Side-chain changes in a minibinder against GINS protein PSF2

The starting design is a 93-residue minibinder that lays a short strand, a long loop and a helix against the DNA replication complex GINS protein PSF2 of Eremothecium gossypii. All structures and binding outcomes here are predictions, with no measurements behind them.

Target sequence: MALPRNLQDTFSLQEVQFLVENEPIKIMPRITTKPIRRKAASTPSAGSSVRWKLITTDDHNVNNMVAMSSTEVSLWLALLLKQQGKCSIVAPAWLTIKQLDSFIEFELQNTSRFANLPWNWLIIAHLLFQKAADDFRDPVHILRAKIQDLREARLGKIAKGLQHLNESHLQLDNLSLSEINEMRPFAVGVMDKLRDIHAAAADREQYANNI

Starting design: SLLEMLLAGVRLSPKDPEDDDADNPWALSDDEQRDLDAGVAELEELARQTDDPFAVYRAAVRHAMSIRQKIRDRLAANGVEIALDPSDAEARQ

Predicted structure:
């Protein structure tokens, strides 16, 4: 049975960023949102549709922010609030010089596996460095260099893995390592959410073998 | 629904019927709610027409992107300060 054509497609950069910006991030709000006061409704509106509202906390029943009490909101909302001066972003615990050095060490010492990083680590890091640089304790220019070092270490392992496949059955002519590397964090995140990523990896092997 | 799961990144929940709709920026606008209902219906029809899960998923992502952009633009234009707790009024200064 042939795979459906659109299982072979990649997501656009805009679609990847949308998915990344849906992920929760911790913030320190500067504002308190007040629950909306109830009105006495004399007659319910006709209609079967469920009305929906945003939740500004995780899956708890509280849907408001309290100033100076950390909470989780979606990254897109966190960035909007940050731009308006309404919060500080709490950087992810893994995004420190110490943690990045530990990850880089792991990548160099483990030739056949990768450190357990969030699926969206490159994109989150770039967004936070761009829009929330003042919320970091560590110097952002050092963090950027460490992120690049970590990315290069993982790319080097991917390149060696591809070379071993080429020695067996797989040749990836016409694909650059930078193209593969740019898609790596997105592909991992999409693969975790899509069951047929194994078929896409199998198609890539068949493509290389048939060239 | 898959669209509601993708919009979970904006943390949607059913509205309490006793909440005041008129001044609640966290409630979906009528336009946004209409887009959500229409998107769910379109995705359900697409799922009946195809057995390709990626087609449904990509369509859901596109609907969610459009709805989230409308929500983001509305919140940006109106701000996110609604009714401040009186104790927080001093922090604003």
């Amino acid at each position: 049975m042939a795979l459906p054509r659109n299982l072979q497609d990649t997501f656009s950069l805009q679609e990847v960023q949308f998915l990344v910006e849906n992920e929760p991030i911790k913030i320190m709000p500067r504002i308190t949102t007040k629950p909306i006061r109830r009105k006495a409704a004399s007659t319910p509106s006709a209609g079967s549709s469920v009305r929906w509202k945003l939740i500004t906390t995780d899956d708890h029943n509280v849907n408001n922010m309290v100033a100076m009490s950390s909470t989780e909101v979606s990254l897109w909302l966190a960035l909007l609030l940050k731009q308006q001066g309404k919060c500080s972003i709490v950087a992810p615990a893994w995004l420190t010089i110490k943690q990045l050095d530990s990850f880089i060490e792991f990548e160099l010492q483990n030739t056949s596996r990768f450190a357990n990083l969030p699926w969206n680590w490159l994109i989150i890091a770039h967004l936070l460095f761009q829009k929330a640089a003042d919320d970091f304790r560590d110097p952002v220019h050092i963090l950027r260099a460490k992120i690049q070092d970590l990315r290069e270490a993982r790319l080097g392992k991917i390149a060696k893995g591809l070379q071993h496949l080429n020695e067996s059955h797989l040749q990836l002519d016409n694909l650059s390592l930078s193209e593969i590397n740019e898609m790596r964090p997105f592909a991992v995140g999409v693969m975790d959410k899509l069951r047929d990523i194994h078929a896409a990896a199998a198609d890539r092997e068949q493509y290389a073998n048939n060239i | 629904s898959l669209l509601e799961m993708l919009l979970a990144g904006v943390r949607l929940s059913p509205k309490d019927p006793e909440d005041d709709d008129a001044d609640n920026p966290w409630a979906l606008s009528d336009d946004e709610q209409r887009d959500l209902d229409a998107g769910v219906a379109e995705l359900e029809e697409l799922a009946r027409q195809t057995d390709d899960p990626f087609a449904v998923y990509r369509a859901a992502v596109r609907h969610a992107m459009s709805i989230r952009q409308k929500i983001r633009d509305r919140l940006a234009a109106n701000g996110v300060e609604i009714a401040l707790d009186p104790s927080d009024a001093e922090a604003r200064q």

The binder's strand pairs with the target backbone around Lys53, and its acidic loop meets target Arg38 and Lys39. Binder Trp26 rests against target Leu54 and Leu77, while the third helix covers target Phe11, Phe18 and Trp76. Each design is made from and compared with the reference, the best design so far.

1. What does Met5→Leu/Val10→Leu/Ser13→Gly/Trp26→Phe do to affinity? Result: It leaves predicted affinity about unchanged. In the binder's loop, Phe26 keeps target Leu54 and Leu77 but loses Thr33 and Met65, so a smaller aromatic ring may suffice. The strand's backbone bond to target Lys53 survives with glycine.

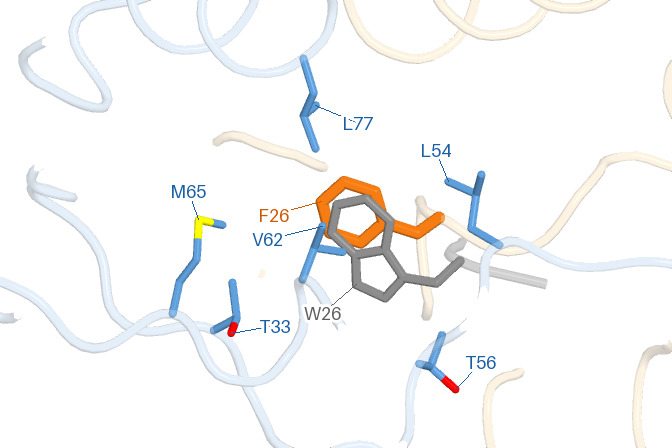
Trp26→Phe near target Leu54, Val62 and Leu77, with the old side chain gray, the new one orange and target residues blue. Only one of the repeated predictions is pictured each time, with dashes for its possible hydrogen bonds; the description keeps to bonds found in a majority of the models.

2. What happens to binding with Asp16→Glu/Leu75→Met/Glu81→Tyr? Result: It is predicted to deteriorate. Loop position 16 loses its salt bridge to target Arg38, and helical position 81 its bridge to target Lys86, while binder Met75 keeps leucine's partners. The lost charge pairs may be responsible, though the binder also shifts and its Trp26 loses packing.

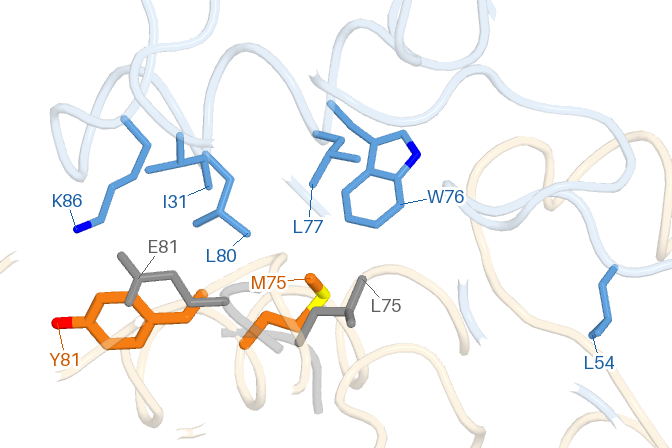
Leu75→Met/Glu81→Tyr near target Trp76, Leu80 and Lys86.

3. Which way does affinity move with Asp23→Trp/Arg62→Leu/Asp85→Thr/Asp88→Leu? Result: Downward, by prediction. Binder Thr85 and Leu88 reach target Lys34, and binder Trp23 meets target Val50, but the third helix gives up position 62's salt bridge to target Glu15. That loss, with reduced packing at binder Trp26, may outweigh the additions.

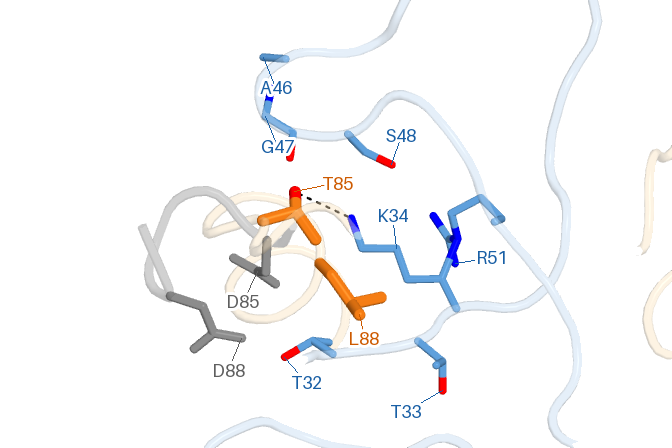
Asp85→Thr/Asp88→Leu near target Thr32, Lys34 and Gly47.

4. Would Pro14→Glu/Asn24→Trp/Phe54→Ile/Met65→Lys be a gain or a loss? Result: Neither; modelled binding is similar. The strand loses proline's packing against target Val50 and Trp52. In the binder's third helix, Ile54 reaches target Phe11, and Lys65 hydrogen-bonds to target Gln14 while still lying against Phe18. These effects may cancel.

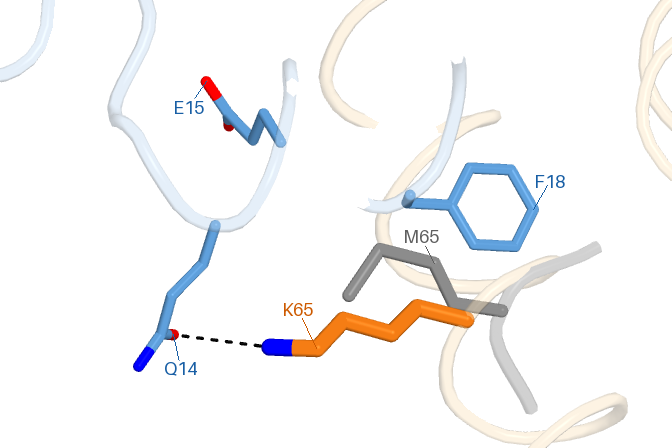
Binder Met65→Lys beside target Gln14, Glu15 and Phe18.

5. What is the verdict on Leu84→Phe: tighter, looser or the same? Result: Tighter, as computed, and this design becomes the reference. Leucine in this late loop only grazes target Thr32 and Lys34, whereas phenylalanine nestles among target Ile31, Thr33, Met65, Leu81 and Lys86. The change stands alone and so earns the credit, probably because the larger ring fills a mostly hydrophobic pocket.

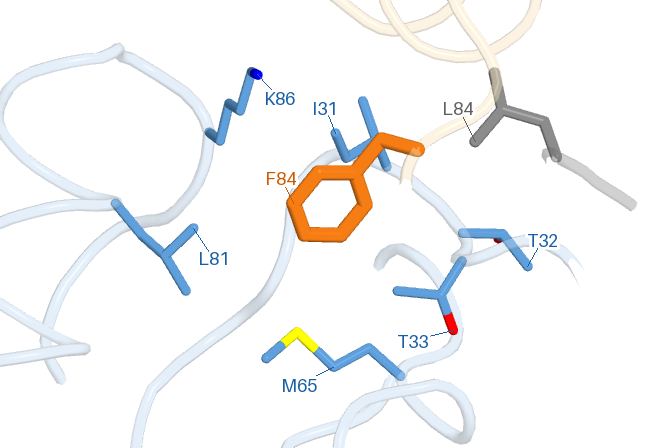
Leu84→Phe among target Ile31, Met65 and Leu81, with the old binder overlaid on the new pose.

6. Would one anticipate weaker binding from Glu18→Asp? Result: No, comparable binding is expected. The shorter loop residue keeps both the salt bridge to target Arg38 and the backbone bond to Lys39, so glutamate's extra packing seems dispensable.

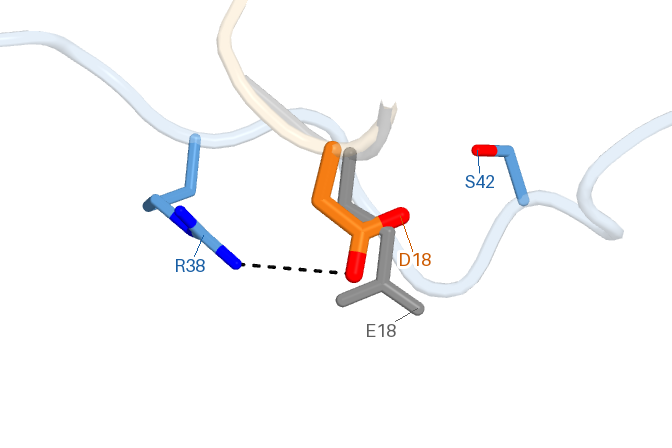
Glu18→Asp near target Arg38 and Ser42.

7. What does Arg11→Gly/Ser13→Ala/Glu18→Asp/Val80→Ile do to affinity? Result: It raises predicted affinity, and all four changes enter the reference. In the fourth helix, Ile80 presses against target Leu80, Leu81 and Gln84, where valine made only slight contact. Binder Ala13 adds packing on target Lys53, binder Gly11 keeps its backbone bond to target Ile55, and position 18 loses its salt bridge. Fuller nonpolar contact is a plausible cause, but no single change can be credited.

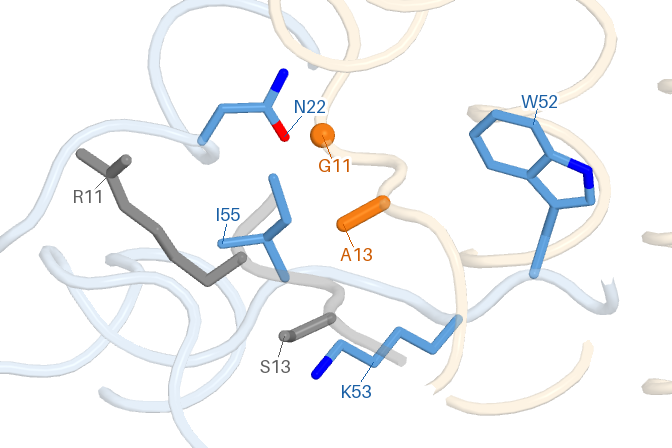
Arg11→Gly/Ser13→Ala near target Lys53 and Ile55, with the old binder overlaid on the new pose.

8. What happens to binding with Val10→Leu/Lys15→Met/Gly39→Ala? Result: It is expected to stay level. Just past the strand, Met15 removes a positive charge near target Arg51 and keeps the backbone bond there. Any relief may be offset by lost packing at binder Ala13. Position 39 makes no lasting contact either way.

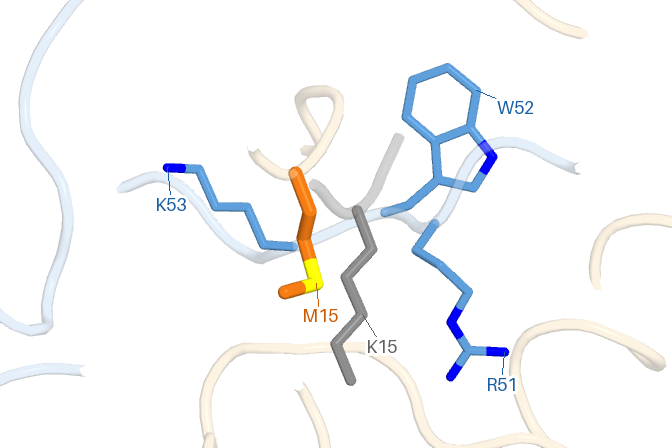
Lys15→Met beside target Arg51, Trp52 and Lys53.

9. Which way does affinity move with Ala76→Asn? Result: Predicted affinity stays about where it is. Either residue at this third-helix position merely brushes target Leu80 and Gln84, suggesting that little depends on it.

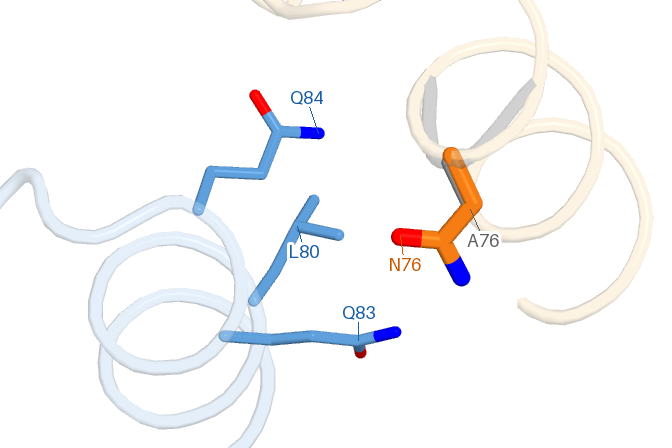
Ala76→Asn near target Leu80, Gln83 and Gln84.

10. Would Lys15→Tyr/Phe54→Leu/Tyr57→Ile be a gain or a loss? Result: Neither, by prediction. Binder Tyr15 preserves the backbone bond to target Arg51. In the third helix, Leu54 takes over contact with target Phe11 as position 57 moves to target Ile197 and His198, apparently an even trade.

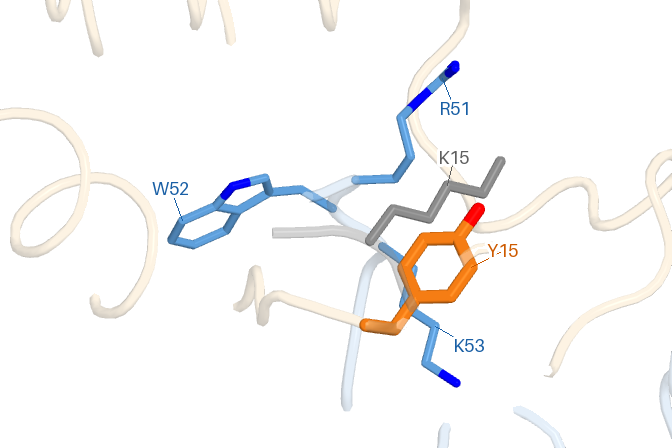
Lys15→Tyr beside target Arg51, Trp52 and Lys53.

11. What is the verdict on Leu36→Trp/Met65→Tyr/Gly79→Met: tighter, looser or the same? Result: Looser, as modelled. All three helical positions grow. Binder Trp36 keeps target Trp52 but loses Lys53, binder Tyr65 trades target Glu15 for Gln14, and binder Met79 reaches target Leu80 and Leu81. The added bulk may cause the accompanying shift in pose, but the contacts offer no clear explanation.

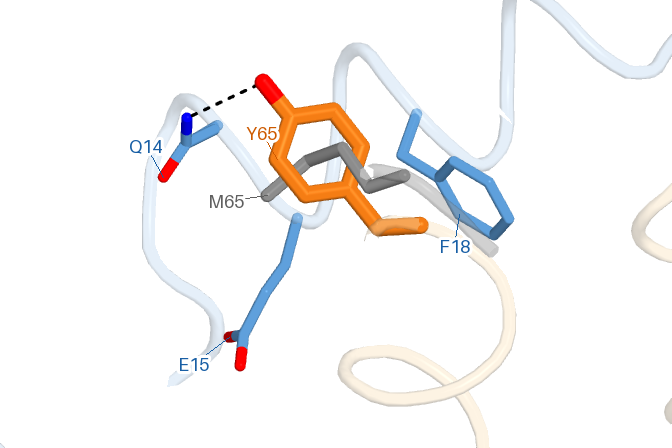
Binder Met65→Tyr beside target Gln14, Glu15 and Phe18.

12. Would one anticipate weaker binding from Asp23→Asn/Trp26→Met/Gln33→Ile/Arg62→His? Result: Yes, far weaker binding is predicted. The binder loses salt bridges from position 23 to target Lys34 and Arg37, and from position 62 to target Glu15. In its second helix, Ile33 cannot make glutamine's hydrogen bond to the backbone of target Trp52, and loop position 26 loses its ring. The damage may be cumulative.

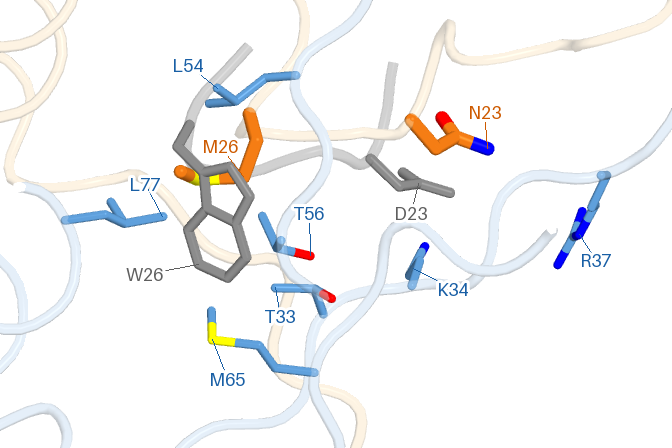
Trp26→Met/Asp23→Asn near target Lys34, Arg37, Leu54 and Leu77.

13. What does Asp23→Tyr do to affinity? Result: It leaves computed affinity about unchanged. The loop tyrosine lies against target Lys34 and Arg37 in place of aspartate's salt bridges. Those bridges seem replaceable, so their loss alone is unlikely to explain design 12.

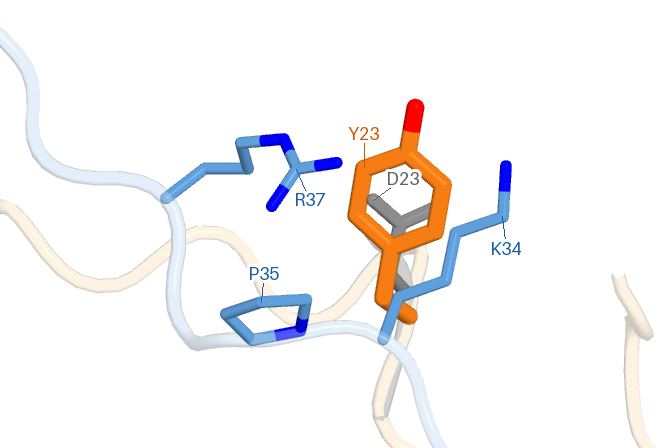
Asp23→Tyr beside target Lys34, Pro35 and Arg37.

14. What happens to binding with Val10→Leu/Lys15→Val/Ala55→Val? Result: It is predicted to hold steady. Binder Val15 bonds to the backbone of target Arg51 just as lysine, methionine and tyrosine do, suggesting that the main chain matters most here. Binder Leu10 and Val55 make little or no contact.

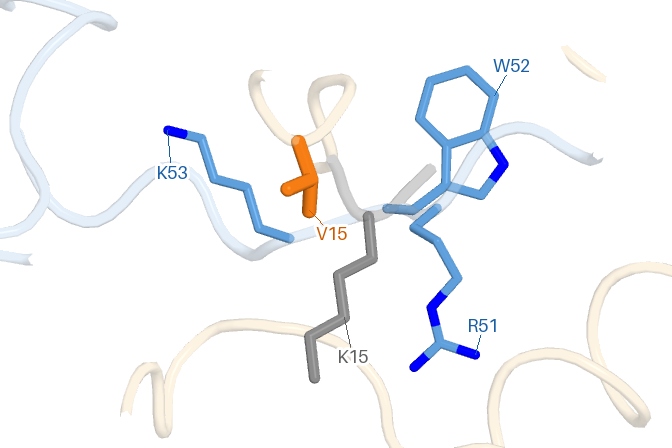
Lys15→Val beside target Arg51, Trp52 and Lys53.

15. Which way does affinity move with Asp37→Ile? Result: Probably downward, though the prediction is uncertain. Aspartate in the second helix touches target Arg51 and hydrogen-bonds to the backbone of target Trp52, while isoleucine finds no steady partner. A nonpolar side chain may suit this positively charged neighbourhood poorly.

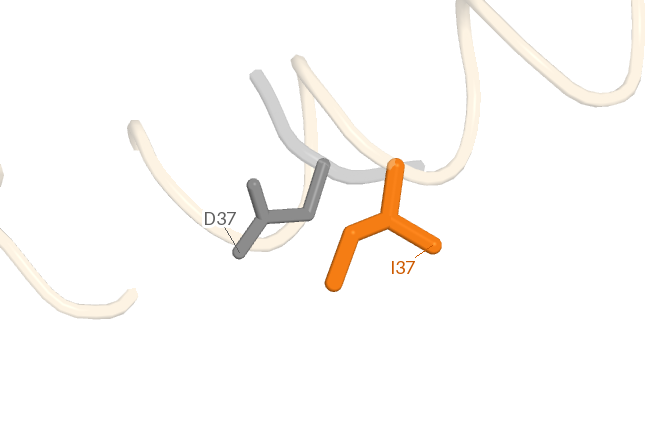
Asp37→Ile with the old binder overlaid on the new pose and no target residue near enough to draw.

16. Would Gly9→Leu/Asp37→Glu/Ile82→Lys be a gain or a loss? Result: A slight predicted gain, and this design becomes the reference. In the first helix, the Leu9 backbone hydrogen-bonds to target Asn22, and in the shifted pose binder Asp18 regains its salt bridge to target Arg38. Yet binder Lys82 loses target Ile31, and binder Glu37 keeps aspartate's charge without its contacts, so the gain is only partly explained.

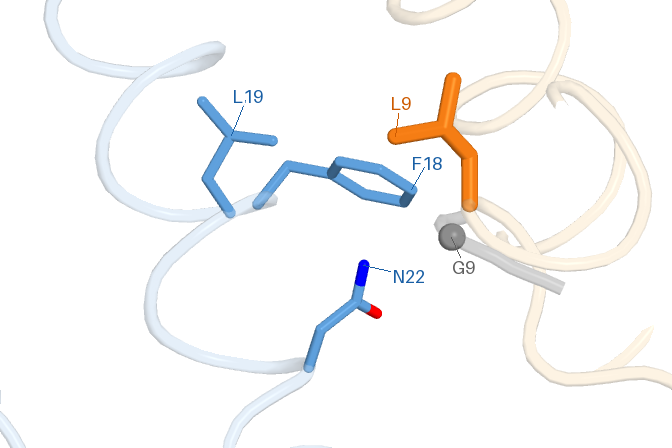
Gly9→Leu near target Phe18, Leu19 and Asn22.

17. What is the verdict on Asp30→Tyr: tighter, looser or the same? Result: About the same, as computed. This second-helix position exchanges a salt bridge to target Arg51 for a hydrogen bond and packing with that residue, which seem to compensate.

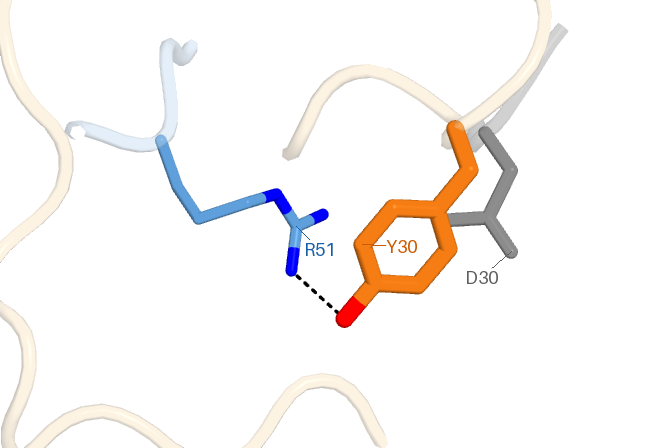
Asp30→Tyr beside target Arg51.

Design 16 is the best overall and is predicted to bind far better than the start. It combines the changes of designs 5, 7 and 16.

Final design: SLLEMLLALVGLAPKDPDDDDADNPWALSDDEQRDLEAGVAELEELARQTDDPFAVYRAAVRHAMSIRQKIRDRLAANGIEKAFDPSDAEARQ

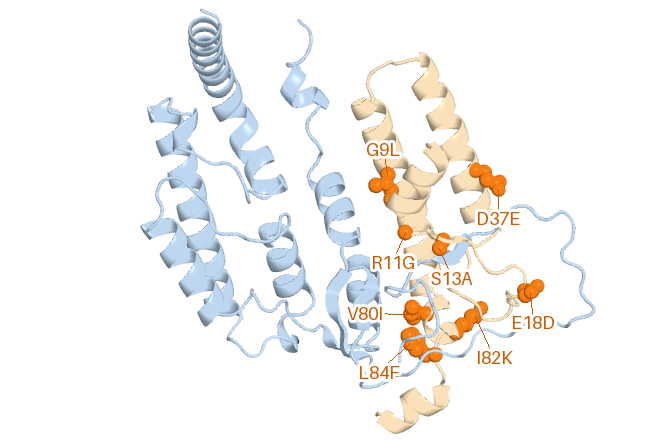
The final complex, with the target pale blue, the binder pale orange and side chains that differ from the start as orange spheres.

The predictions favor a binder that pairs its backbone at positions 11 to 15 with target Arg51, Lys53 and Ile55, and offers an acidic loop to target Arg38. They favor hydrophobic packing around this frame, most clearly phenylalanine at 84 against target Ile31, Met65 and Leu81. Less directly, they support isoleucine at 80, an aromatic ring at 26, and binder Val61 and Met65 over target Phe18. Binder positions 15, 23, 30 and 76 tolerate some variety.

A nonpolar residue in place of the acid at binder position 37 is probably best avoided. Removing the binder's Gln33, Arg62 or Glu81, or enlarging positions 36, 65 and 79 together, also accompanies weaker predicted binding, although none of these changes is tested alone.